The target is a DUF7768 domain-containing protein, with this sequence: MKKVYICAPLSGDVQDNLEKAKRYSEYALRCGAAPVTPHFYALCLDDSIPEEREMGMAAGLSLLWFCDEVWMFGDQTTDGMRAEIKLAHNLNIKVRIIKEHEIKKVIGDVSA

The starting design is a 67-residue minibinder: SRIREKALALLKENGAETFEERLAFYFDNFAELYPLAKSSSPEARELGEAFIMIAKMLREYYLSQQQ

Predicted structure:
Amino acid sequence: MKKVYICAPLSGDVQDNLEKAKRYSEYALRCGAAPVTPHFYALCLDDSIPEEREMGMAAGLSLLWFCDEVWMFGDQTTDGMRAEIKLAHNLNIKVRIIKEHEIKKVIGDVSA
Amino acid sequence: SRIREKALALLKENGAETFEERLAFYFDNFAELYPLAKSSSPEARELGEAFIMIAKMLREYYLSQQQ
């Protein structure tokens, strides 16, 4: 089982970005991967409080060394994402860009 | 390399010899030491780089155990 770090926006519209992070995590799980999704720390920490944001970022970044790959999602690259990508390069961890059409292939249409 | 030697010295100074001890040192000190790699102080920056080298060493060991 491949361990994958979910690299995607959180800051900005936090609620919307959390919903997207759930969808990205589902994608990884359905691909047979084990997602590390630090966005979910914002369920128990307030990302708008600088100290709590730093706490969540440190927790996520500290786990990156153990991941097999980083999967980048979304159309934006935030400061938090740049820090994750920089550390991944320092550790020689493969970074992949996952496009929306790849997600749709795996999560499929809901039968209605 | 000089950064790897500094990383090993840092681990030895802190009594982190086994893989489990090095892993504990890494997690216990990540929040303090990792940000130093961006410091304007050359000494602090080198300490941060040595700490990142510890992360590389942990990963190298982990990958060697998979093969």

The site is largely helical. One stretch of the target presents Ala58, Leu61, Ser62, Trp65 and Phe66, another presents Leu87, Asn90 and Leu91, and loops add Cys67 and Ile93. The binder meets this surface with its second and third helices. All structures and binding outcomes here are computed predictions, not measurements. Each mutant carries replacements in the binder and is compared with the baseline, the best design so far.

Is F30T with Y34M a help, a hindrance, or neither for binding? A large hindrance, the prediction says. In the baseline's second helix, Phe30 rests against target Ala58, Leu61 and Ser62, and Tyr34 against target Leu87. The mutant cannot be placed reliably on the target. Losing two rings probably strips away hydrophobic packing, though their shares cannot be separated.

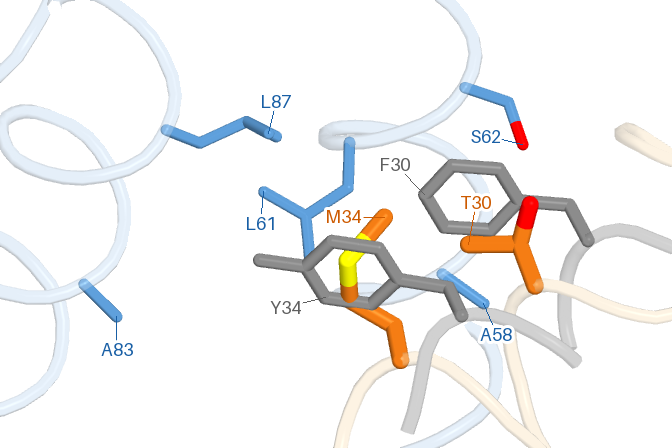
F30T and Y34M, with old side chains gray, new ones orange, and target Ala58, Leu61, Ser62, Ala83 and Leu87 blue. Throughout, dashed lines are the polar contacts of just the one model drawn; the text counts only contacts that most of the models share.

Suppose someone swaps in K56R. Would that be an upgrade for binding? Yes, a predicted upgrade, and it enters the baseline. On the third helix, Lys56 only grazes target Asn90 and Leu91, and arginine also brushes Asn92. Such light contacts do not clearly explain the gain.

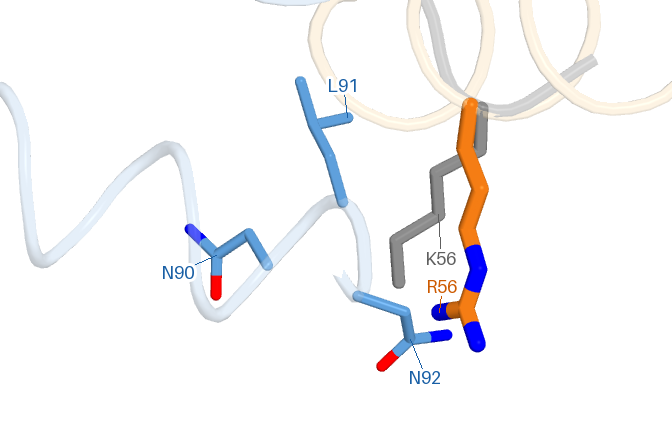
K56R beside target Asn90, Leu91 and Asn92.

How does K38R with A55G change affinity? It is predicted to raise it greatly, and both are kept. Binder position 38 goes from no stable contact to brushing target Ala83. Where the binder's Ala55 skims target Trp65 and Leu91, Gly55 makes a backbone hydrogen bond to Trp65. Binder Phe27 gains target Phe66, and binder Phe30 and Ile52 gain target Leu87, while binder Tyr26 leaves target Ser62 and Phe27 leaves target Leu63. Removing a methyl group may let the helices settle closer, but neither replacement is tested alone.

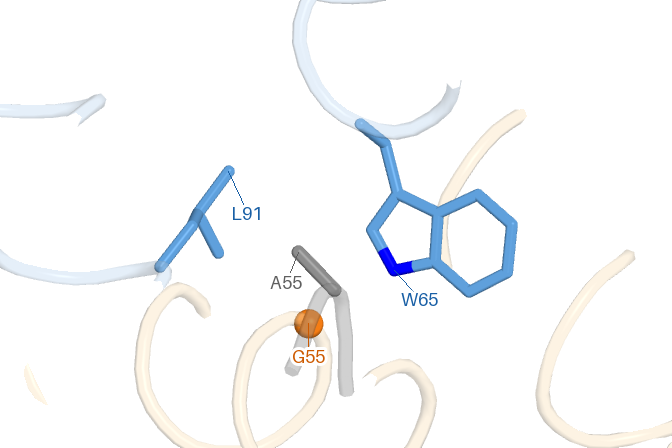
A55G with target Trp65 and Leu91.

Does the I52F mutant bind more tightly than the baseline? No, modelled binding is far weaker. Either side chain at this third-helix position lies against target Leu87 and Asn90, but in the mutant, binder Tyr34 moves from target Leu87 to Ala58 and Glu54. The bulkier ring may disturb the neighbouring fit.

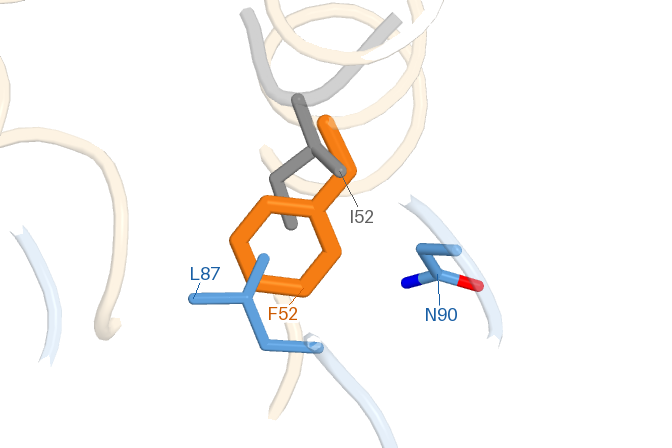
I52F next to target Leu87 and Asn90.

Is binding enhanced by F30I with I52F? No, it is predicted to be greatly diminished. Binder Phe30 reaches target Leu61, Ser62 and Leu87, whereas isoleucine keeps only Leu61. Phe52 adds target Lys86, but binder Arg56 loses a hydrogen bond it has by now formed to the target's Asn90 backbone. Since I52F is costly alone, the effect of F30I is uncertain.

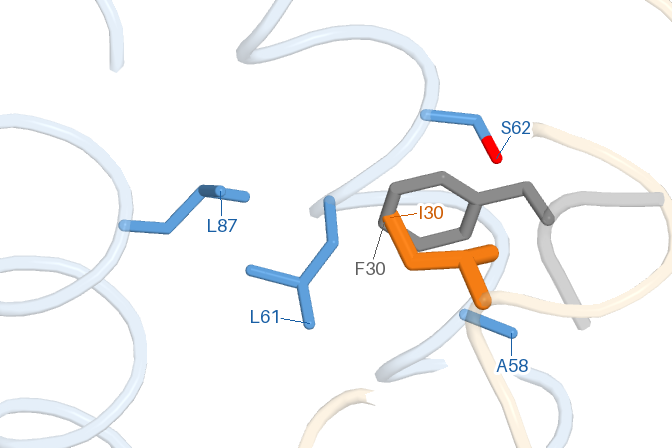
F30I among target Ala58, Leu61, Ser62 and Leu87.

What is your verdict on G55F: help, hindrance, or neither? A severe hindrance to predicted binding. Gly55 brings the binder's backbone close enough to hydrogen-bond with target Trp65, and with phenylalanine no dependable arrangement emerges. There is probably no room for a ring.

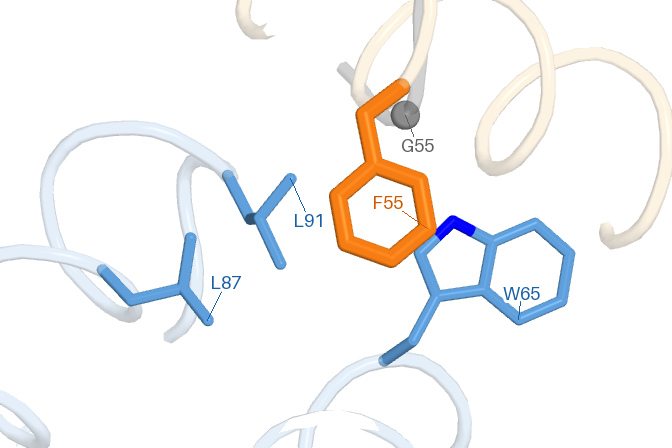
G55F with target Trp65, Leu87 and Leu91.

Suppose L23F and Y34W go in together. Is that an upgrade? Yes, a computed upgrade, and both join the baseline. Binder Leu23 contacts target Trp65, and phenylalanine extends to Phe66 as well. At position 34, tryptophan keeps target Leu61 and trades Leu87 for Met57. Binder Phe30 and Arg38 also settle against target Ala58 and Ala83, respectively. Larger aromatics plausibly cover more of this hydrophobic surface, though either replacement could be responsible.

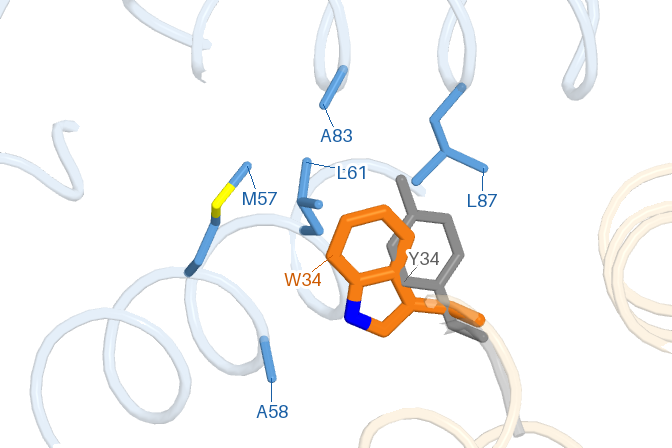
Y34W among target Met57, Ala58, Leu61, Ala83 and Leu87.

How does F23N with W34Y change affinity? It is expected to lower it sharply. Asn23 merely skims target Trp65, where phenylalanine covers both Trp65 and Phe66, and Tyr34 returns from target Met57 to Leu87. Tyrosine is tolerated in earlier baselines, so a small polar residue facing two target rings is a likely part of the cost.

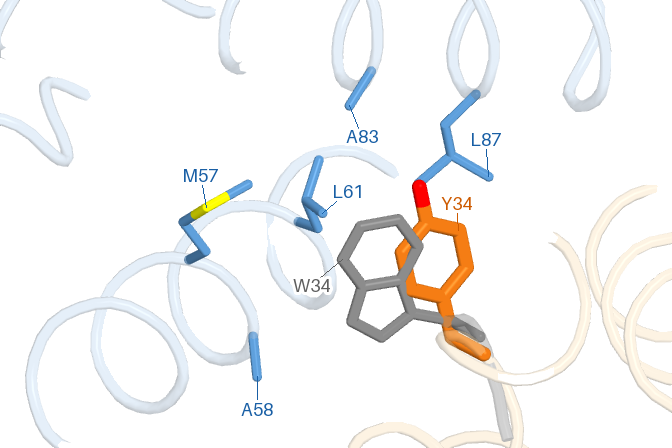
W34Y near target Met57, Leu61 and Leu87.

Does the mutant carrying F30L and I52A bind more tightly than the baseline? No, predicted binding is much weaker. Leu30 retains target Leu61 and Ser62 but gives up Ala58 and Leu87. Ala52 exchanges packing against target Leu87 and Asn90 for a backbone hydrogen bond to Asn90, and binder Trp34 shifts from target Met57 and Leu61 to Lys86 and Leu87. Together, the smaller side chains seem to underfill the interface.

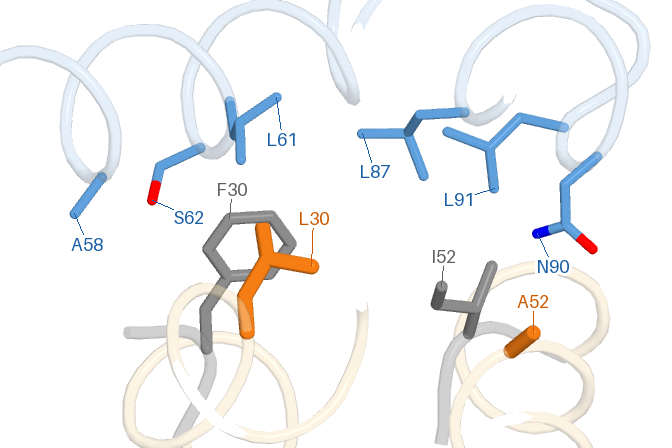
F30L and I52A with target Ala58, Leu61, Ser62, Leu87, Asn90 and Leu91.

Is binding enhanced by R38K with R56K? No, it is diminished in the prediction. Lys38 loses arginine's contact with target Ala83. Binder Arg56 hydrogen-bonds to the target's Asn90 backbone and leans on Leu91 and Asn92, while lysine only grazes them. Arginine's broad, flat tip may be better at combining packing with hydrogen bonding.

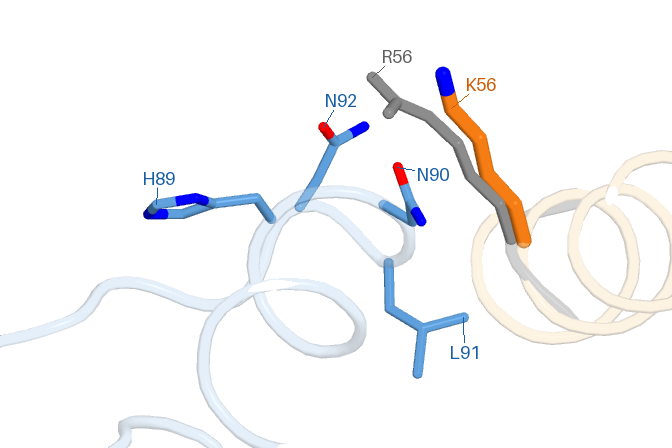
R56K beside target His89, Asn90, Leu91 and Asn92.

Would you call R59W a help, a hindrance, or neither? A major hindrance, as modelled. From the third helix, Arg59 hydrogen-bonds to the target backbone at Trp65, Cys67 and Leu91 and lies against Trp65 and Ile93. The mutant has no trustworthy placement, presumably because tryptophan cannot donate hydrogen bonds in several directions.

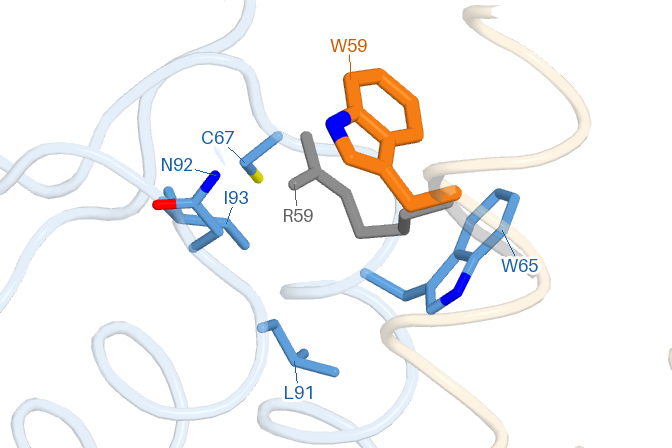
R59W laid onto the earlier design's pose, with target Trp65, Cys67, Leu91, Asn92 and Ile93.

Suppose someone swaps in F27L. Would binding get an upgrade? No, a steep predicted downgrade. Binder Phe27 nestles against target Ser62, Trp65 and Phe66, whereas leucine hardly reaches Ser62. Binder Phe30 also loses target Ala58. Hydrophobicity alone appears insufficient without the ring's reach and flat face.

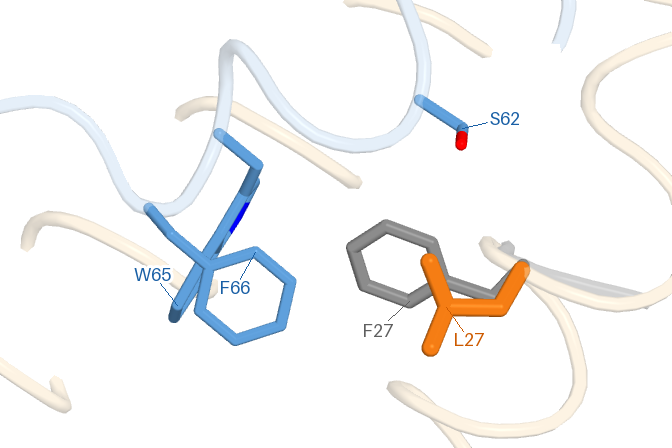
F27L with target Ser62, Trp65 and Phe66.

How does F27A with A37V change affinity? Computed affinity falls a long way. In the baseline, Phe27 meets the target's Trp65 and Phe66 rings, while binder Ala37 just brushes target Lys86. The mutant finds no convincing position. Given F27L, the missing ring is the likelier cause, and valine's effect is unknown.

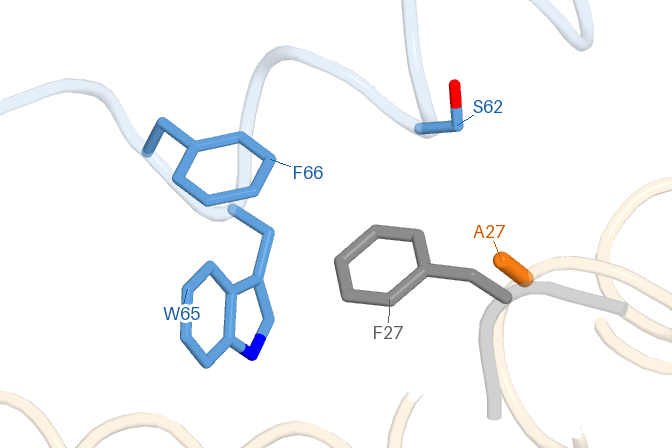
F27A beside target Ser62, Trp65 and Phe66.

Does the mutant with F30T alone bind more tightly than the baseline? No, it is predicted to bind far more weakly. Binder Phe30 spans target Ala58, Leu61, Ser62 and Leu87, but threonine only skims Ser62. Binder Trp34 picks up target Leu87, while Arg56 loses its hydrogen bond to target Asn90. A short polar side chain apparently cannot bridge the two target stretches.

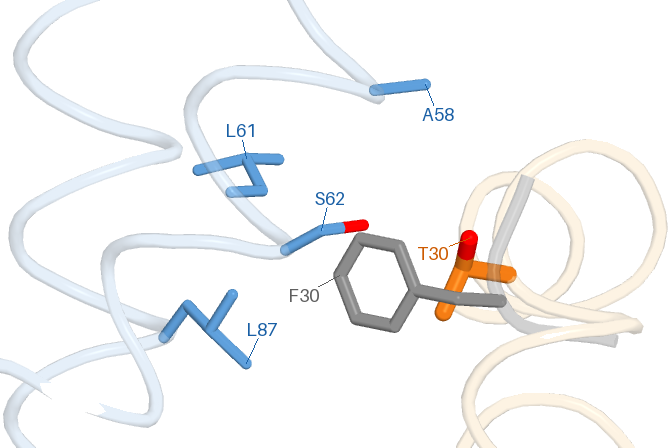
F30T among target Ala58, Leu61, Ser62 and Leu87.

Is binding enhanced by A31P? No, predicted binding is essentially unaltered, and the baseline keeps alanine. Both residues make only glancing contact with target Ala58. Proline often disrupts helices, but seems tolerated at this spot in the second helix.

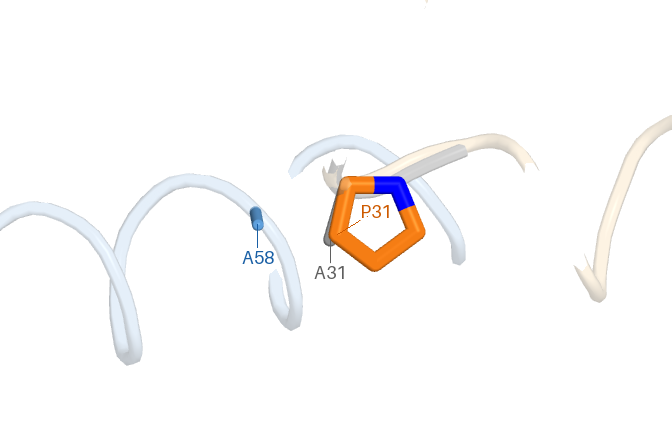
A31P next to target Ala58.

What is your verdict on G55W: help, hindrance, or neither? A large hindrance in the prediction. The baseline's Gly55 hydrogen-bonds through its backbone to target Trp65, whereas the mutant cannot be positioned with any certainty. As with phenylalanine, bulk probably blocks the close approach.

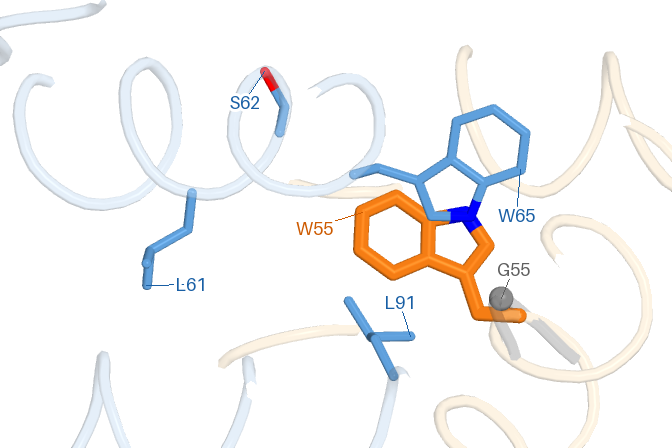
G55W with target Leu61, Ser62, Trp65 and Leu91.

Suppose F27I and R59Y are swapped in. Is that an upgrade? No, a heavy downgrade in modelled binding. The pair removes both the ring facing target Trp65 and Phe66 and the arginine that bonds to the target backbone, and no reliable complex results. Other replacements at each position are costly alone, so either might suffice.

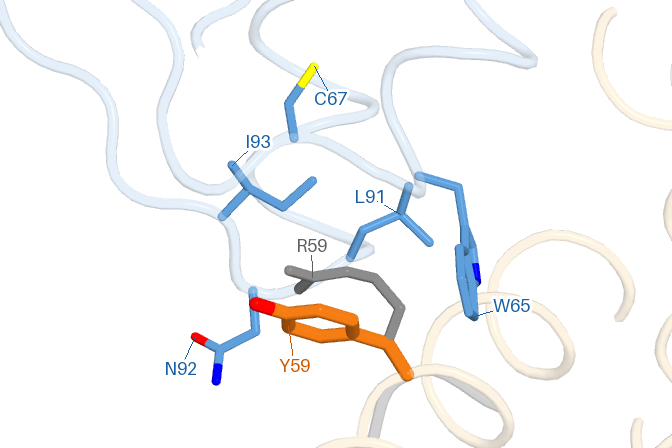
R59Y laid onto the earlier design's pose, with target Trp65, Cys67, Leu91, Asn92 and Ile93.

How does R38Q change affinity? It is predicted to leave it about the same, so arginine stays. Glutamine touches target Ala83 more lightly, but hydrogen bonds appear between the binder's Ala37 backbone and target Lys86, and between binder Arg56 and the target's His89 backbone. These changes may offset one another.

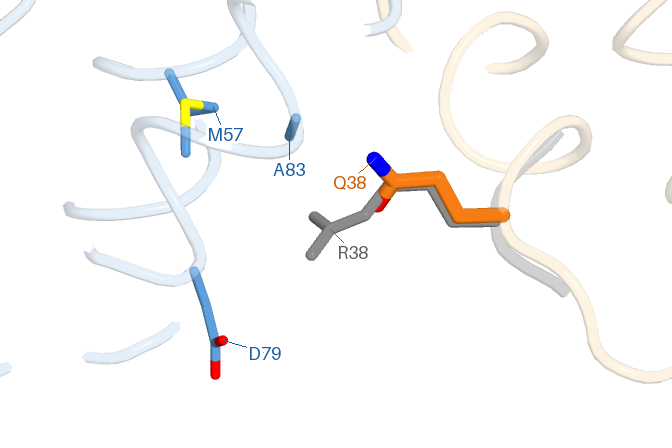
R38Q near target Met57, Asp79 and Ala83.

The best design overall carries L23F, Y34W, K38R, A55G and K56R, and is predicted to bind far better than the start: SRIREKALALLKENGAETFEERFAFYFDNFAELWPLARSSSPEARELGEAFIMIGRMLREYYLSQQQ

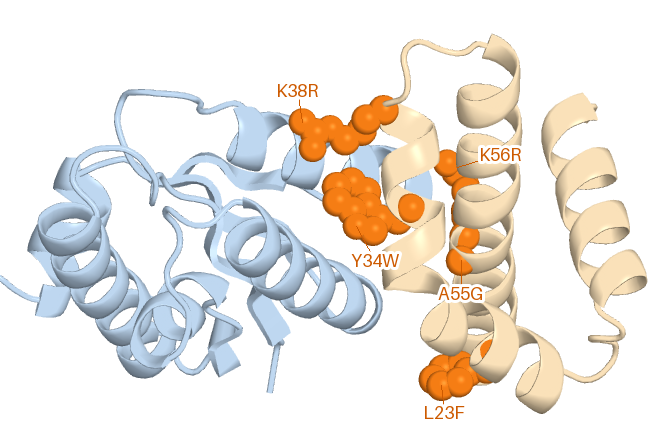
The whole final complex, with the target pale blue, the binder pale orange, and side chains that differ from the start as orange spheres.

For this target, the predictions favor an aromatic face on the binder's second helix. The clearest needs are Phe27, against target Trp65 and Phe66, and Phe30, bridging target Leu61 and Leu87. Binder Phe23 and Trp34 are favored as a pair, while positions 31 and 38 tolerate some change.

On the third helix, they favor Ile52 against target Leu87, Gly55 close to target Trp65, and arginines at 56 and 59 to hydrogen-bond with the target backbone. Binder Tyr26, Leu58 and Tyr62 also surround target Trp65, though they are never varied. The changes to avoid, by these predictions, are smaller or polar side chains in place of the second helix's central rings, a ring at 52, bulk at 55, and an aromatic in place of Arg59.